The target is the PTS system glucose subfamily IIA component from Enterococcus.

Target sequence: MTELFSVGSGRLVNLSEVEDEVFSQKMLGDGYGLLTDDTKLYSPVSGTVSMVYDTGHALGIQAEDGTEILIHVGIDTVELDRSVFDPKVRPGDKVDQKTVLTVVNWQRIQENGYDATVLVVSLGKQVARLASSEWISQGVPVVKVLP

Starting nanobody, numbered sequentially along its chain: EVQLVESGGGLVQAGDSLRLSCTASGRIDKYDPIAWFRQAPGKEREFVSVIFPEVGKADYADSVRGRFSISADSAKNTVYLQMNSLKPEDTAVYYCAVLPLSFVSRLRSANVYEHWGQGTQVTVSS

Structure prediction before any mutation:
Amino acid sequence: MTELFSVGSGRLVNLSEVEDEVFSQKMLGDGYGLLTDDTKLYSPVSGTVSMVYDTGHALGIQAEDGTEILIHVGIDTVELDRSVFDPKVRPGDKVDQKTVLTVVNWQRIQENGYDATVLVVSLGKQVARLASSEWISQGVPVVKVLP
Amino acid sequence: EVQLVESGGGLVQAGDSLRLSCTASGRIDKYDPIAWFRQAPGKEREFVSVIFPEVGKADYADSVRGRFSISADSAKNTVYLQMNSLKPEDTAVYYCAVLPLSFVSRLRSANVYEHWGQGTQVTVSS
Repeated sequence: MTELFSVGSGRLVNLSEVEDEVFSQKMLGDGYGLLTDDTKLYSPVSGTVSMVYDTGHALGIQAEDGTEILIHVGIDTVELDRSVFDPKVRPGDKVDQKTVLTVVNWQRIQENGYDATVLVVSLGKQVARLASSEWISQGVPVVKVLP
Repeated sequence: EVQLVESGGGLVQAGDSLRLSCTASGRIDKYDPIAWFRQAPGKEREFVSVIFPEVGKADYADSVRGRFSISADSAKNTVYLQMNSLKPEDTAVYYCAVLPLSFVSRLRSANVYEHWGQGTQVTVSS
């Protein structure tokens, strides 16, 4: 059963609290949000990179059980230029919780007034919370993906 | 580059049903939502419905909720809009469009969609 680990150290945010209706209503699926100062974001799961968006703001990972995991950095951040996101992986790459997925310039996101919440979503799945505290370290389990 | 082709439009009477198809050529990212918009004469393009094809989740404009149903067949690279209980007010050119995932917070706004079909006319006579 797939567990999703924290992609960085910071404050966990429930998806229901995100101001974006697609994420808050879980239209893509369930997961967690994270507010972090970490410039490096790590994979939440062991798997294979399925997609990296051209702007670098989002990418997908297929876990070994076939579950698709979306990592979406911020809200509406596709509007930012490529200098904000520096993806370190390509489609087909194998990753685990120690693999850096992307490097993020948080100052550029915040200076432009964008919501910087990192969204980690299991497509079409529900999750059960594993983490008990609001603050979490990178690489600690946050949720378990339900069948 | 993706290209979208709508089909299934026509002339029907109020109360009839009609099924529109949107077939993509080229690659659609499985995470990108696909939407239907419509434009009546003299009006702006308005949101009708959207689907996230990988998940099957859908949303609708209030004016069509309960009457229209959107679905996807990923094997055929096709999205369908089933329109039941059609009204004269539904008369419009219907367009399908693909939205990059990053604009999903604005999925109801036509101006964030990058790829559009040519449209198919639906005319509902009273």

All structures and binding outcomes described here are computed predictions, not measurements.

The first variant puts lysine in place of Ser102 in the nanobody's CDR3 and scores level with its parent, the starting design. Serine rests against the target's His57 and Val78, whereas lysine only grazes Val78. The thinner contact carries no apparent cost, and the parent stays.

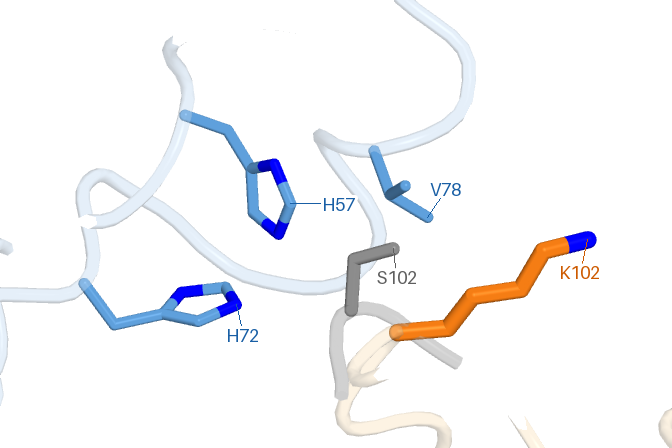
Lysine (new side chain, orange) in place of Ser102 (old side chain, gray), with target His57, His72 and Val78 in blue. Only one of the repeated predictions is pictured each time, with dashes for its possible hydrogen bonds; a bond that most other predictions lack is treated as absent in the text.

Tryptophan in place of Ser105, also in CDR3, is expected to hurt binding. Serine hydrogen-bonds to the target's Asp76 and, through its backbone, to Asp20. The variant has no reliable pose, so the cause is uncertain, but the large indole may fit poorly at this polar site.

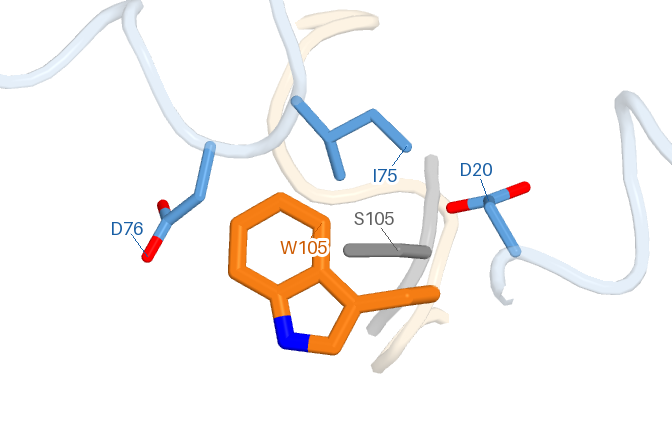
Tryptophan in place of Ser105, with target Asp20, Ile75 and Asp76.

With threonine in place of Ser102, no change in binding is expected. Threonine keeps the contact with target His57 and trades Val78 for Tyr53. As with lysine, altering this residue's partners makes little difference, and serine remains.

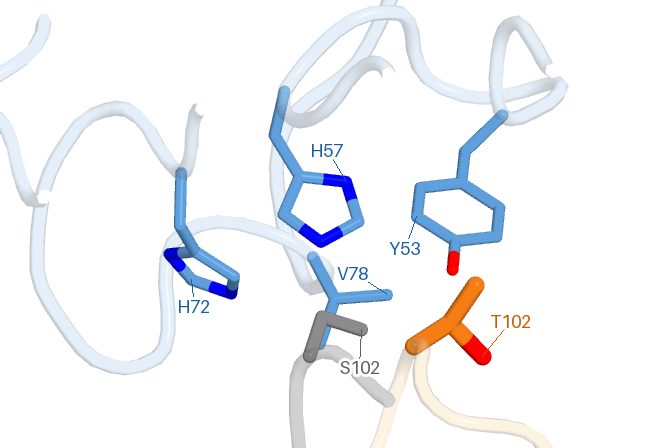
Threonine in place of Ser102, with target Tyr53, His57, His72 and Val78.

Lysine in place of Arg106 in CDR3 scores about the same as the parent. Arginine forms a salt bridge with the target's Glu79, while lysine only brushes Asp76 and Glu79. Either the bridge contributes little or a nearby positive charge suffices. Arginine stays.

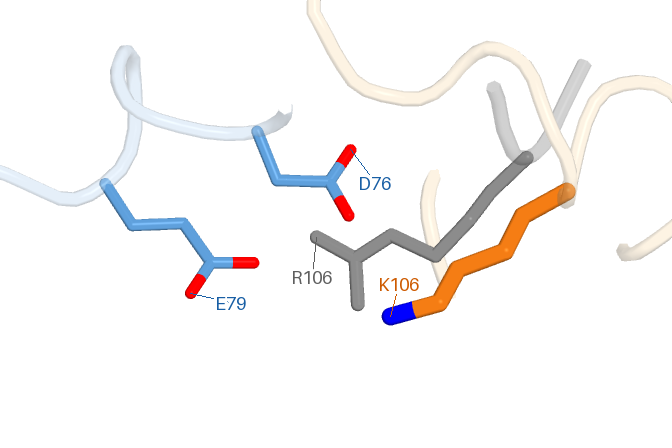
Lysine in place of Arg106, with target Asp76 and Glu79.

In CDR2, arginine in place of Asp59 is expected neither to help nor to hurt. Aspartate makes only glancing contact with target Met27. Arginine lies against that methionine, forms a salt bridge with Glu21 and hydrogen-bonds to Gln25. These additions leave the flat outcome unexplained, and the swap is not kept.

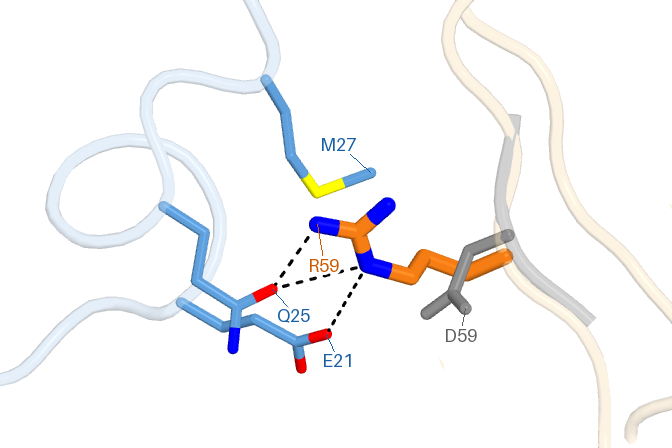
Arginine in place of Asp59, with target Glu21, Gln25 and Met27.

Aspartate in place of Tyr31 in CDR1 scores far below the parent. Tyrosine covers the target's Met51 and Leu123 and hydrogen-bonds to Glu68. The variant cannot be placed with confidence, plausibly because aspartate removes the ring from a nonpolar surface and brings a negative charge toward a glutamate.

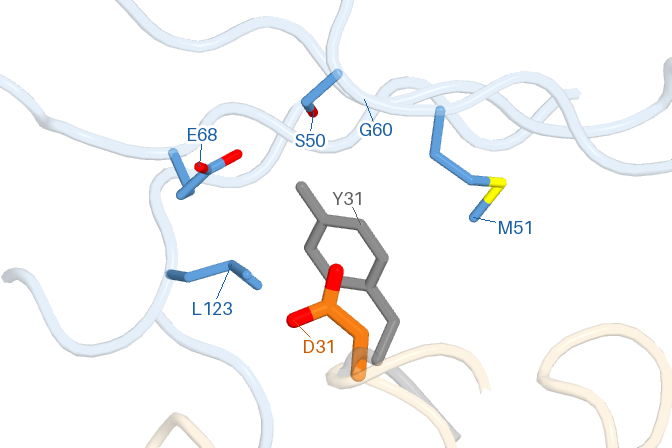
Aspartate in place of Tyr31, overlaid on the parent's pose, with target Met51, Glu68 and Leu123.

Putting aspartate in place of Phe52 in CDR2 is expected to hurt badly. Phenylalanine sits on a hydrophobic patch formed by target Val22, Met27 and Leu28. A short, charged side chain is a poor match for that surface, which may be why no dependable pose emerges.

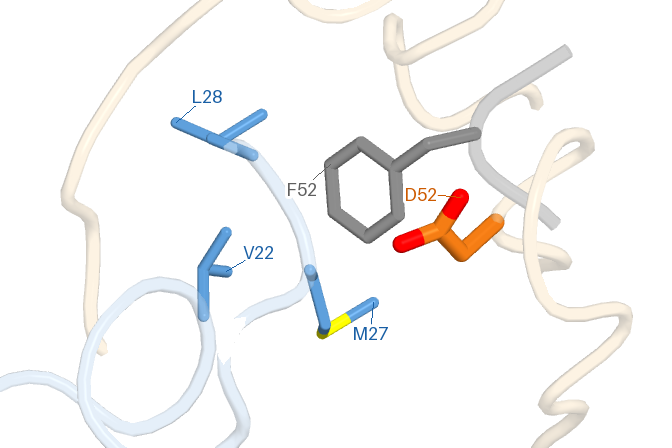
Aspartate in place of Phe52, with target Val22, Met27 and Leu28.

Tyrosine in place of Leu101 in CDR3 scores above the parent. Leucine touches the target's Leu70 and His72, whereas tyrosine spreads across Leu28, Met51, Leu70 and Leu123. In addition, nanobody Val55 reaches target Met27, and nanobody Lys57 hydrogen-bonds to the backbone of target Gln25. Broader nonpolar coverage probably contributes, and this variant becomes the parent.

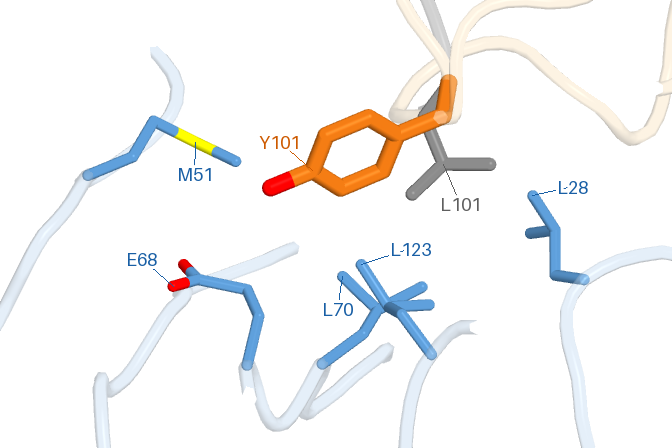
Tyrosine in place of Leu101, with the earlier binder overlaid on the variant's pose, beside target Leu28, Met51, Glu68, Leu70 and Leu123.

Leucine in place of Phe52 falls far below the new parent. It preserves hydrophobic character for the target's Val22, Met27 and Leu28, yet, like aspartate, yields no trustworthy pose. The two swaps together suggest that this patch needs the size or flat shape of the aromatic ring.

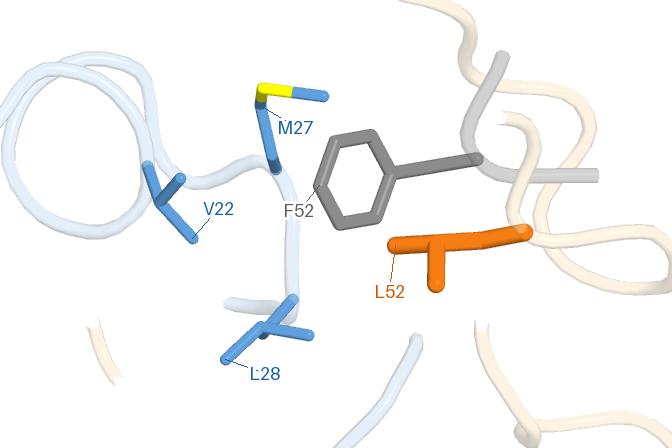
Leucine in place of Phe52, with target Val22, Met27 and Leu28.

Asparagine in place of Asp59 is expected to help. In the parent, aspartate lies close to the like-charged Glu21 of the target, and the neutral amide turns that repulsion into a hydrogen bond. Nanobody Ser105 also gains a hydrogen bond to the backbone of target Asp76. Charge relief may be only part of the explanation, since arginine brought no gain in the earlier parent. Asn59 is carried forward alongside Tyr101.

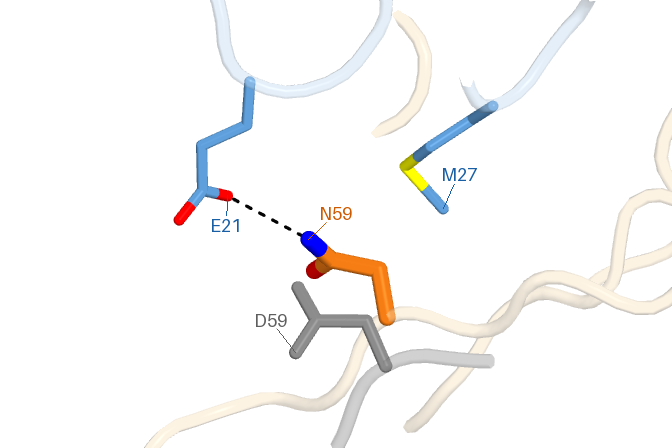
Asparagine in place of Asp59, with target Glu21 and Met27.

Methionine in place of Tyr101 is expected to hurt severely. In this parent, tyrosine contacts target Met51, Leu70 and Leu123 and hydrogen-bonds to Glu68. Methionine instead touches Leu28 and makes a backbone hydrogen bond to Tyr53. The pose shifts, bringing the nanobody's Lys30 and Tyr31 to target Glu68 while its Val55, Ser102 and Val104 each lose a partner. A flexible chain appears unable to stand in for the hydroxyl-bearing ring.

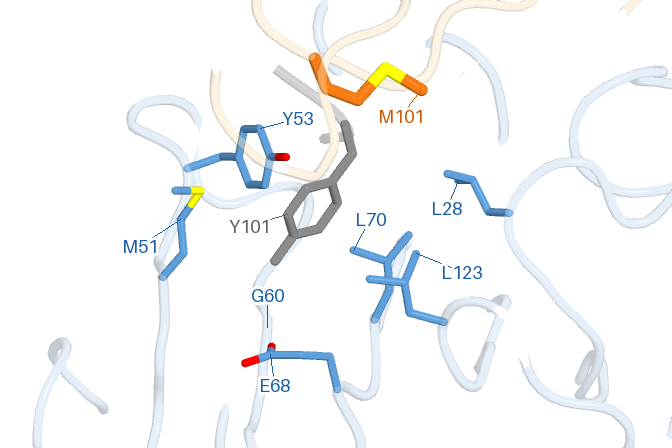
Methionine in place of Tyr101, with target Leu28, Met51, Tyr53, Glu68, Leu70 and Leu123.

A variant with proline in place of Phe103 in CDR3 scores below the parent. Phenylalanine lies against the target's Tyr53 and Val78, and proline retains only Tyr53. The pose again moves, with nanobody Lys30 and Tyr31 engaging target Glu68 and nanobody Tyr101 leaving target Leu70 and Leu123. Either the missing ring or proline's constraint on the loop backbone could be responsible.

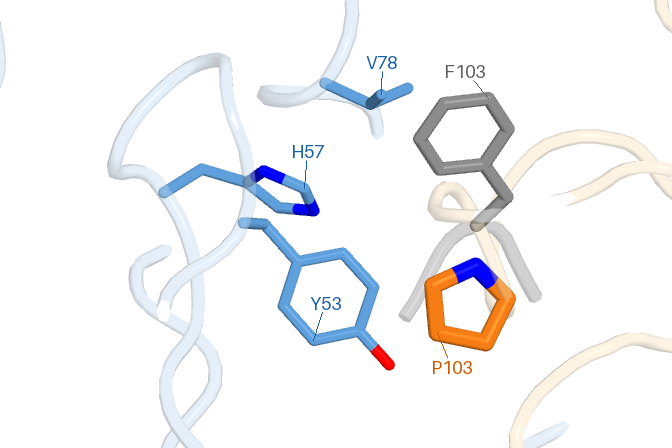
Proline in place of Phe103, with target Tyr53, His57 and Val78.

Valine in place of Asn59 scores on a par with the parent. It exchanges the hydrogen bond to target Glu21 for packing against Glu21 and Met27, while nanobody Leu107 loses touch with target Val22. The hydrogen bond thus seems dispensable, and a compact, uncharged side chain may be what suits this position. Asparagine is retained.

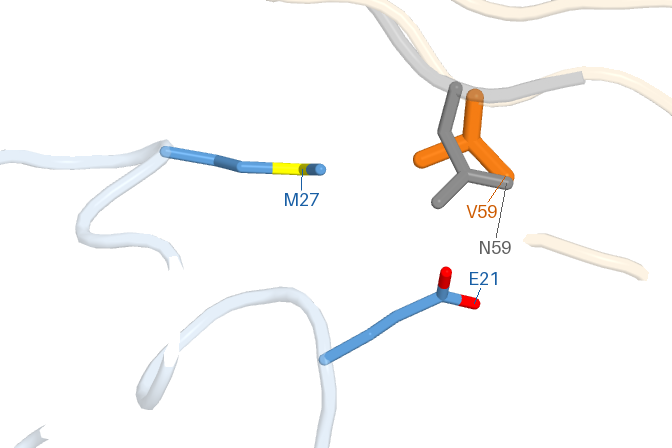
Valine in place of Asn59, with target Glu21 and Met27.

Phenylalanine in place of Tyr101 is expected to hurt. The swap removes only the hydroxyl that bonds to target Glu68, but the ring also leaves Met51, Leu70 and Leu123 for Tyr53. In the shifted pose, the nanobody's Ser102 and Phe103 lose target Tyr53, and its Lys30 and Tyr31 take up Glu68. Since leucine, methionine and phenylalanine all score below tyrosine, the hydroxyl probably matters as well as the ring.

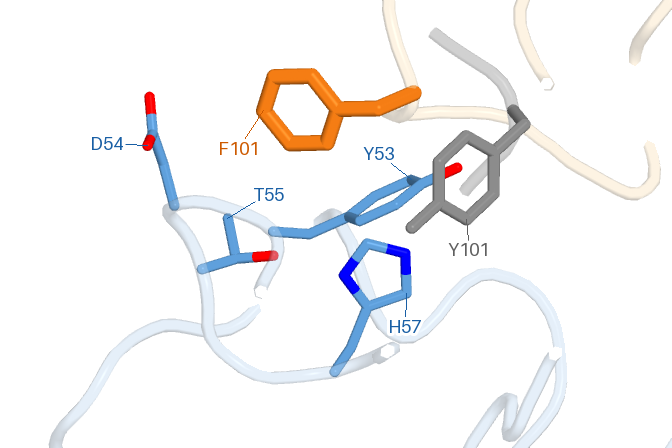
Phenylalanine in place of Tyr101, with the parent overlaid on the variant's pose, beside target Tyr53, Asp54, Thr55 and His57.

Histidine in place of Ser105 scores far above the parent. Serine here offers a hydrogen bond to the backbone of target Asp76. Histidine keeps it, adds hydrogen bonds to Asp20 and His72, and nestles among these residues, Phe23 and Ile75. The imidazole seems to fill the site while satisfying its polar groups, which the bulkier tryptophan, tested in the starting design, may be unable to do.

The pose shifts as well. Nanobody Tyr101 leaves target Met51 and Leu123 and now lies on Tyr53, Leu70 and His72, hydrogen-bonding to His72. Nanobody Lys30 and Tyr31 engage target Glu68, but they also do so in lower-scoring variants, so the histidine's own contacts are the likelier source of the gain. The swap is kept.

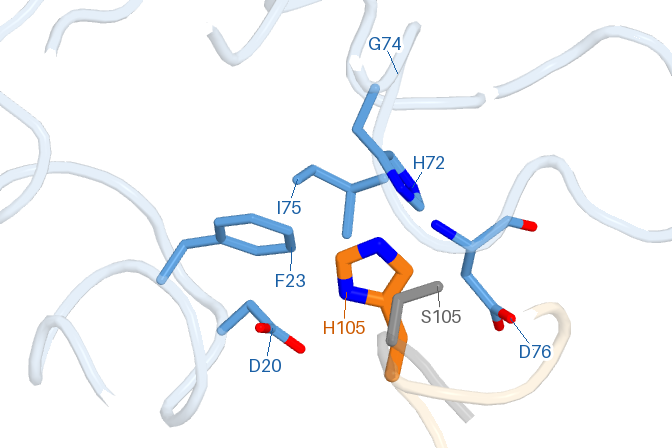
Histidine in place of Ser105, with target Asp20, Phe23, His72, Gly74, Ile75 and Asp76.

The best design overall combines Asn59, Tyr101 and His105. It scores far above the starting nanobody, and its interface is predicted with confidence.

Final sequence: EVQLVESGGGLVQAGDSLRLSCTASGRIDKYDPIAWFRQAPGKEREFVSVIFPEVGKANYADSVRGRFSISADSAKNTVYLQMNSLKPEDTAVYYCAVLPYSFVHRLRSANVYEHWGQGTQVTVSS

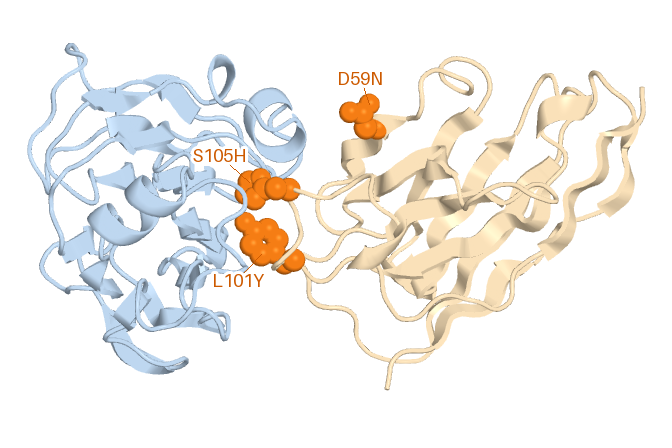
The final complex, with the target in pale blue, the nanobody in pale orange and side chains that differ from the start as orange spheres.

For this target, the predictions favor a binder that covers the nonpolar surfaces with aromatic rings and offers hydrogen bonds at their edges. Nanobody Phe52 suits the target's Val22, Met27 and Leu28, and Tyr31 spans target Met51 and Leu123 while reaching Glu68. Position 101 prefers tyrosine beside target Leu70, although its hydrogen-bond partner varies with the pose. The largest predicted gain comes from histidine at 105, set among target Asp20, Phe23, His72, Ile75 and Asp76. Position 59 does best with a compact, neutral residue near target Glu21.

Nanobody position 102 tolerates serine, threonine or lysine, and 106 accepts either arginine or lysine. The predictions argue against aspartate at 31, 52 or 59, leucine at 52, leucine, methionine or phenylalanine at 101, proline in place of Phe103, and tryptophan at 105.